Biochemist: The target is 5-formyltetrahydrofolate cyclo-ligase from Rossellomorea, and the binder is an 85-residue minibinder.

Target: MSKKEMRKSQLQILQSIGHLAFQQKCFEIEQRLFDSPEWKQSSTVSITISRPPELDTWNIIKRGWEEGKTMVAPKCLPEDRRLIFYKLNDFHQLEQSYFNLFEPDPAKSVAVHNESIELMIVPGLSYTNAGFRLGFGGGYYDRLLSAFSGMTMSLAFEEQMVESLPIESFDMQVSTILTELRRIDCED

Starting binder: SDEEADEAFMDFLEWSVNRVYLASNSEEFEDIAVELASILEDRAKKRPDSPYADGWREIARRLSRAADEGDREKRLKALDDADDI

Computed backbone of the complex, before any changes:
């Protein structure tokens, strides 16, 4: 099965999660995150601004602020094939971007160097126990991760865990995956 | 170079198509699909000699058709047809 076919399948699986299950799974995952040593040890955490049916990241951002953490979120620069991370202090720094997604408004936000990020929460459509991810396409996080030395983690519903993925030489692993049921320490 | 810019755009397009797929259940789907179609049409106008330009136009046409579908299964089928290009 090709990556394109797998993405389509996983997108349909995500869309099929019912509203009550979605809410409960997100709550359980965030509690597991907040109890994790990676979260507790990190003062600067990167995370995306989610849109359903993606796992909800909005409460995680709020919790980071309540704990006094620096929360940073990416903006995509398609022409440069990369992401820039901006410090968020307030949701009003967000603007609607492509496809009604929210991203930091550069005019209201201060960019951070990737090296300042201690924990990177990395999105995806599906994951293996080894920490490989099927991303949304375009390779943005794989390029970012190739030069990133901080802690890496993904948050996933169990429905997003798969036995195997087609892996290419440039595909990067995350170190830890948290689901609503478990913590996975991925092989380095 | 124009080739490097086209390759960066193809990465963005791959990401964009997946975002449109995720919106197929959404009340926002029509607007989102039309947005991507417009982006593709604009790219084809800027790069008419690109080897991808005919594909961009055909994907845009299929996305515009998908935007008119109210039924989820018909939306997914139309998106699959566009994605096969």

What is the site like?

Structural biologist: Target lysines and arginines surround a hydrophobic patch that includes Tyr98, Phe99 and Phe136. All structures and binding effects here are computed, not measured.

Biochemist: Does swapping tyrosine 21 to proline and alanine 23 to methionine damage binding? In the binder's first helix, Tyr21 touches target Lys8, Leu11 and Gln15, while Ala23 grazes Gln15 and Arg51.

Structural biologist: It does; predicted binding suffers badly. Pro21 meets target Gln15 and Pro53, and binder Trp15 loses target Phe99 and Leu101. Proline may distort the helix, though Met23 could contribute.

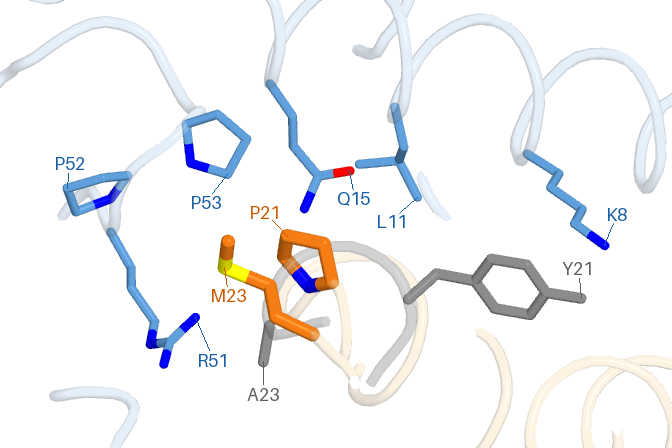
Tyrosine 21 to proline and alanine 23 to methionine near target Leu11 and Gln15, with old side chains gray, new ones orange and target residues blue. Each close-up shows one of several predicted models, with close polar atoms joined by dashes; the description keeps to bonds found in a majority of the models.

Biochemist: In the second helix, Glu28 pairs with target Arg51 and touches Asn100. Does the binder attach better with glutamate 28 to valine?

Structural biologist: No, about as before in the prediction. Valine only grazes Asn100, so that salt bridge seems dispensable. We keep the starting sequence as the working design.

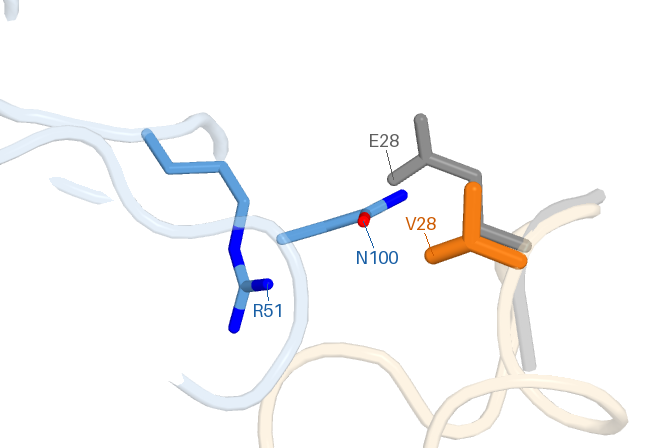
Glutamate 28 to valine, with target Arg51 and Asn100.

Biochemist: Further along, Leu36 rests against target Phe99. What does leucine 36 to histidine do?

Structural biologist: It greatly impairs predicted binding. Histidine still reaches Phe99, but binder Phe12 loses it, and binder Asp11 loses target Arg143. A polar ring probably disturbs this hydrophobic cluster.

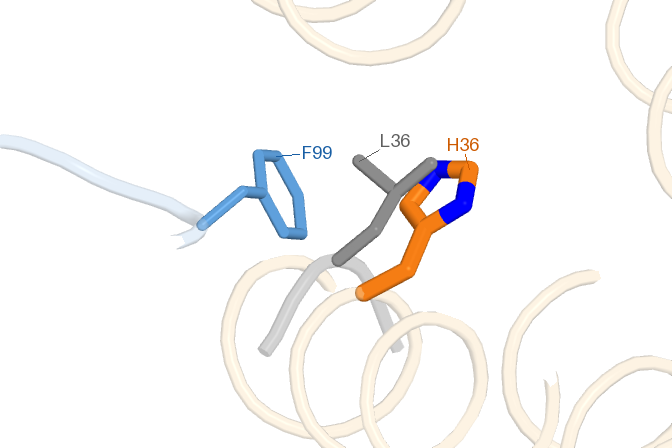
Leucine 36 to histidine, with target Phe99.

Biochemist: Assess whether glutamate 14 to tryptophan with leucine 22 to glutamate hurts. Both are first-helix positions: Glu14 contacts target Arg7, Gly137 and Gly138, and Leu22 contacts Leu11, Gln15 and Pro53.

Structural biologist: It does; predicted binding falls sharply, and the binder cannot be placed reliably. Losing a salt bridge or putting charge against hydrophobic neighbors could each be responsible.

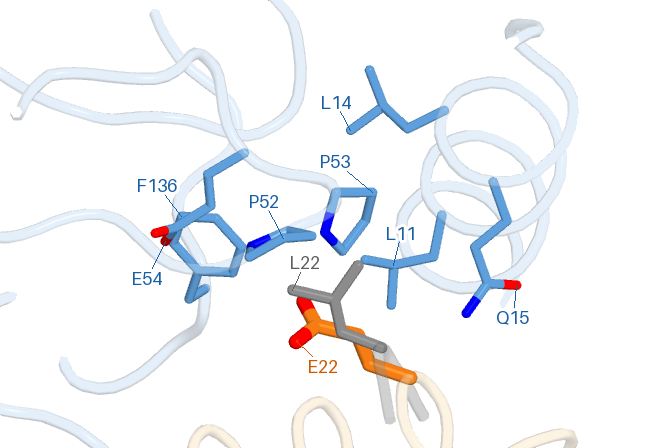
Leucine 22 to glutamate, with target Leu11, Gln15 and Pro53.

Biochemist: Back at Leu36, against target Phe99, does the step leucine 36 to glutamate improve attachment?

Structural biologist: No, it is predicted to attach far less well. Phe99 contact persists, but the same neighboring contacts vanish as with histidine, suggesting this position needs a nonpolar side chain.

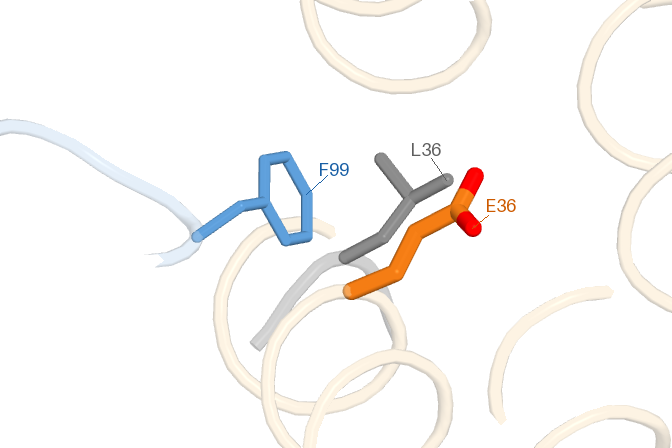
Leucine 36 to glutamate, with target Phe99.

Biochemist: Explain aspartate 11 to lysine with phenylalanine 12 to isoleucine. Asp11 pairs with target Arg81 and Arg143; Phe12 touches Pro78, Tyr98 and Phe99.

Structural biologist: The pair severely impairs predicted binding, leaving no trustworthy arrangement. The arginines would plausibly repel lysine, and isoleucine offers less surface, but the effects cannot be separated.

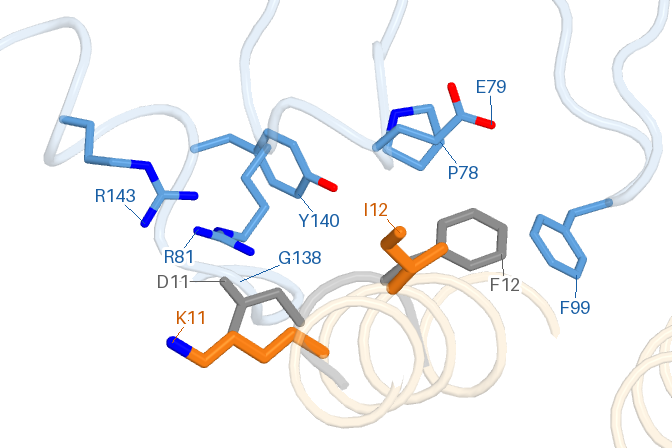
Aspartate 11 to lysine and phenylalanine 12 to isoleucine, with target Arg81, Phe99 and Arg143.

Biochemist: Does phenylalanine 12 to methionine with leucine 22 to phenylalanine do damage? The old residues sit by target Tyr98 and Leu11, respectively.

Structural biologist: It does; modelled binding suffers heavily. Met12 reaches target Cys76 but loses Phe99, while Phe22 trades its partners for Lys8. Both remain hydrophobic, so shape probably matters too.

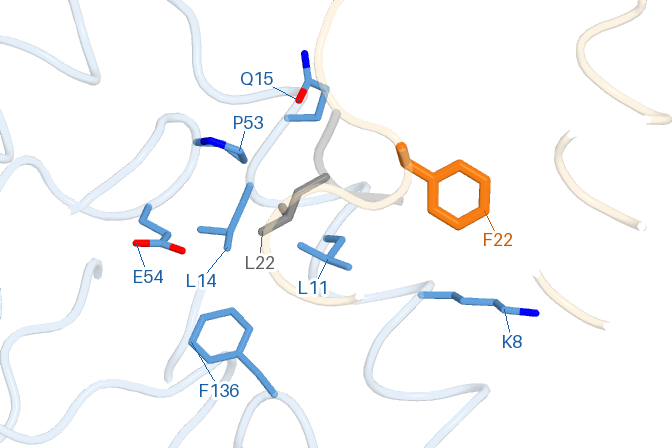
Leucine 22 to phenylalanine, with target Lys8, Leu11 and Pro53.

Biochemist: Asn18 touches target Leu11 and hydrogen-bonds to Phe136's backbone; Ser24, in a loop, bonds to Gln15. Is attachment better after asparagine 18 to aspartate and serine 24 to lysine?

Structural biologist: No, it is expected to stay about the same. Lys24 touches target Pro52. Asp18 pairs with target Arg7 while binder Glu14 lets go, perhaps an even exchange.

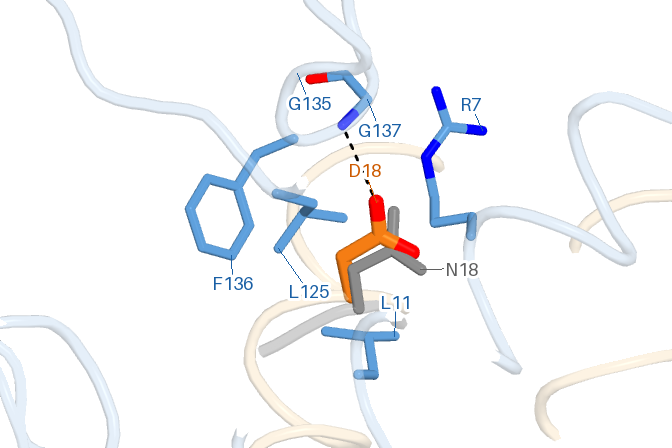
Asparagine 18 to aspartate, with target Arg7, Phe136 and Gly137.

Biochemist: What do tyrosine 21 to aspartate and aspartate 83 to tryptophan do? Tyr21 lies against target Lys8 and Leu11, and Asp83, in the fourth helix, against Lys4.

Structural biologist: They impair predicted binding. The binder shifts, and the new residues merely brush Leu11 and Lys4. Aspartate may be too short, or tryptophan too bulky.

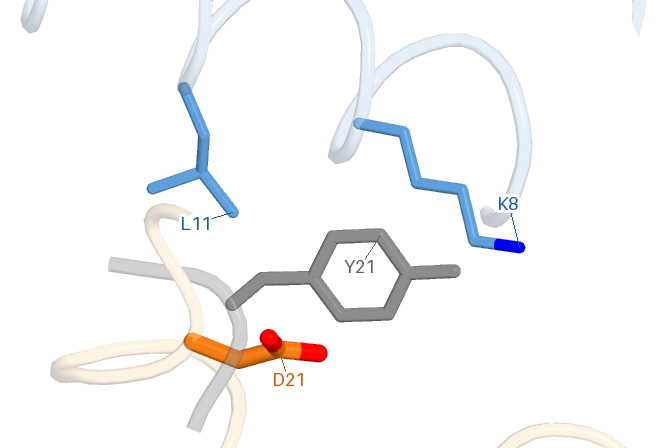
Tyrosine 21 to aspartate, with target Lys8 and Leu11.

Biochemist: Loop residue Glu27 has no lasting target contact. Does glutamate 27 to proline damage binding?

Structural biologist: It doesn't; predicted binding improves, and this becomes the working design. Proline makes no lasting contact either, but binder Arg19, Leu22 and Glu28 gain contacts with target Arg51, Leu14 and Asn100, respectively, while some others lapse. It may stiffen the turn into the second helix.

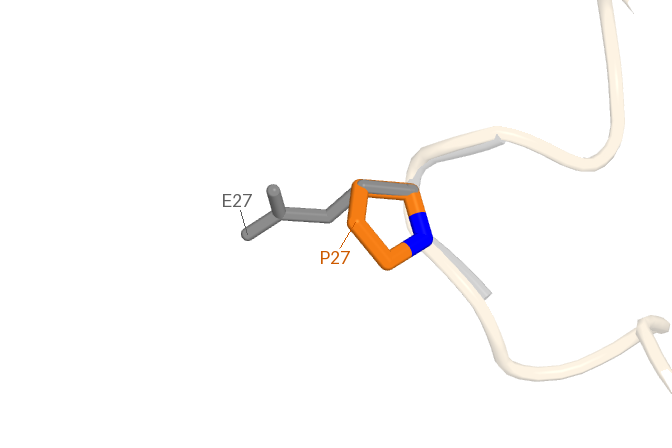
Glutamate 27 to proline, with no target residue close enough to draw.

Biochemist: Glu35 touches target Tyr98 and bonds to Phe99's backbone; Asp84 now pairs with target Lys4. Does glutamate 35 to tryptophan with aspartate 84 to asparagine help?

Structural biologist: No, computed attachment is far weaker. Trp35 lies along target Ser97, Tyr98 and Phe99 without the hydrogen bond, and Asn84 lacks the salt bridge. Either loss could matter.

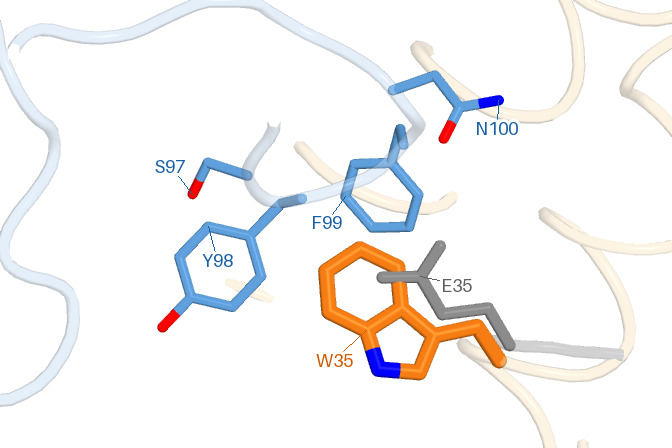
Glutamate 35 to tryptophan, with target Ser97, Tyr98 and Phe99.

Biochemist: Ser16, in the first helix, touches target Phe99. Explain what serine 16 to methionine does.

Structural biologist: It leaves predicted binding essentially unchanged. Methionine touches the same ring and apparently adds little, so serine stays.

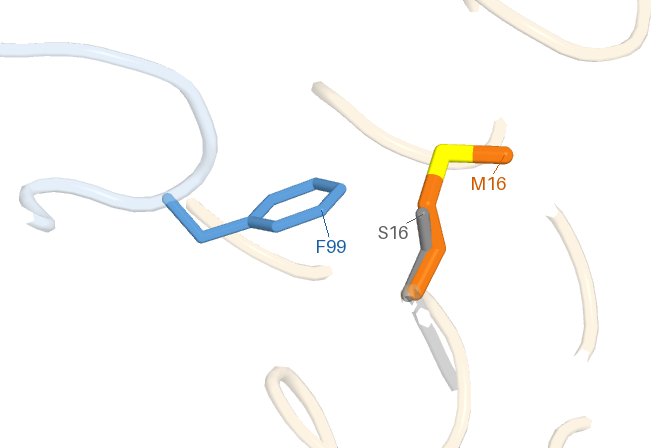
Serine 16 to methionine, with target Phe99.

Biochemist: Do glutamate 14 to glutamine and serine 16 to arginine hurt? Glu14 pairs with target Arg7, and Ser16 adjoins Phe99.

Structural biologist: They do; predicted binding suffers greatly. Arg16 pairs with target Glu103, but Gln14 loses Arg7 and the glycine loop, and binder Trp15 loses Phe99. Missing charge or crowding could explain it.

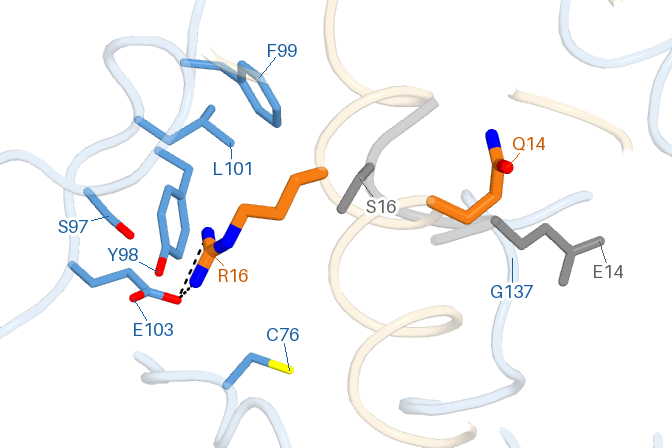
Glutamate 14 to glutamine and serine 16 to arginine, with target Phe99, Glu103 and Gly137.

Biochemist: Tyr21 now touches target Lys8, Leu11, Gln12 and Gln15; Asp83 touches Lys4. Is attachment better with tyrosine 21 to glutamate and aspartate 83 to leucine?

Structural biologist: Yes, it is predicted to attach better, and both swaps join Pro27 in the working design. Glu21 retains Leu11 and Gln15, and Leu83 retains Lys4. With nothing gained, the contacts don't explain the improvement, and neither swap can be credited alone.

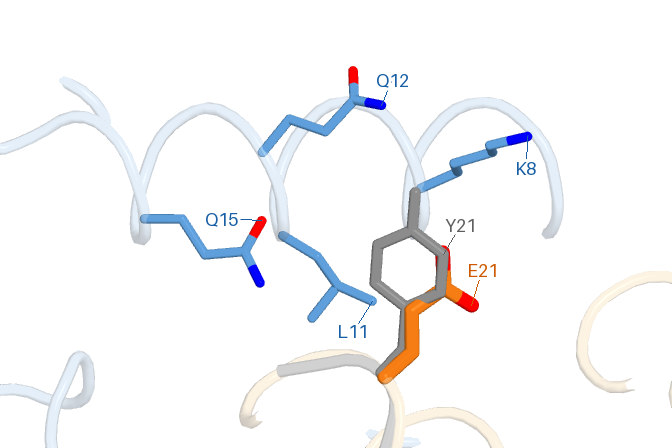
Tyrosine 21 to glutamate, with target Lys8, Leu11, Gln12 and Gln15.

Biochemist: Ile32, in the second helix, lies against target Phe99 and Asn100. What does isoleucine 32 to arginine do?

Structural biologist: It impairs predicted binding. Arginine bonds to Phe99's backbone but sits near target Arg51, probably causing repulsion.

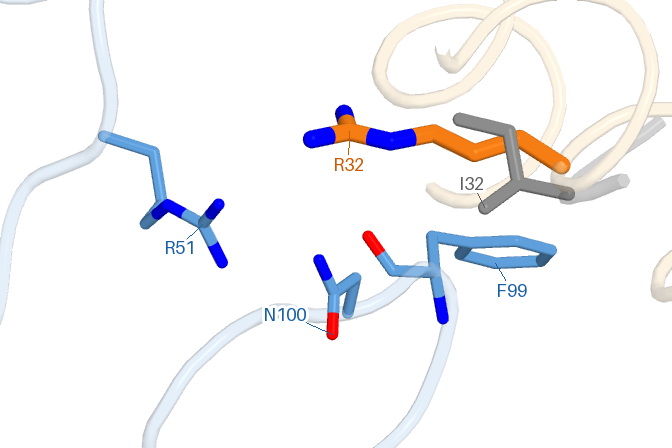
Isoleucine 32 to arginine, with target Arg51, Phe99 and Asn100.

Biochemist: Which design is best overall?

Structural biologist: The one carrying Glu21, Pro27 and Leu83. Its modelled interface is confident, and its predicted binding far exceeds the starting binder's.

Final binder: SDEEADEAFMDFLEWSVNRVELASNSPEFEDIAVELASILEDRAKKRPDSPYADGWREIARRLSRAADEGDREKRLKALDDALDI

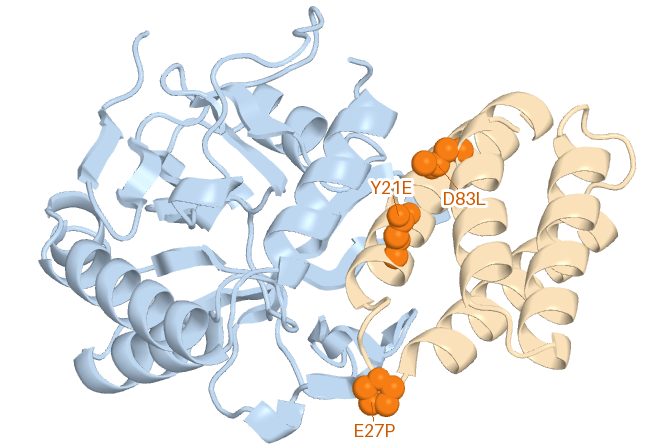
The final complex, target pale blue and binder pale orange, with changed side chains as orange spheres.

Biochemist: So what does this target want?

Structural biologist: The predictions favor hydrophobic binder residues Phe12, Trp15, Ile32, Leu36 and Ile39 around target Tyr98 and Phe99, with Leu22 against target Leu11. They favor acidic Asp11, Glu14 and Asp84 facing the target's positive charges, and Glu35 bonding to its backbone, though that evidence comes from paired swaps. Proline suits binder position 27, and Glu21 with Leu83 works as a pair. Avoid polar side chains at 36, positive charge near the target's arginines and, probably, proline within the first helix.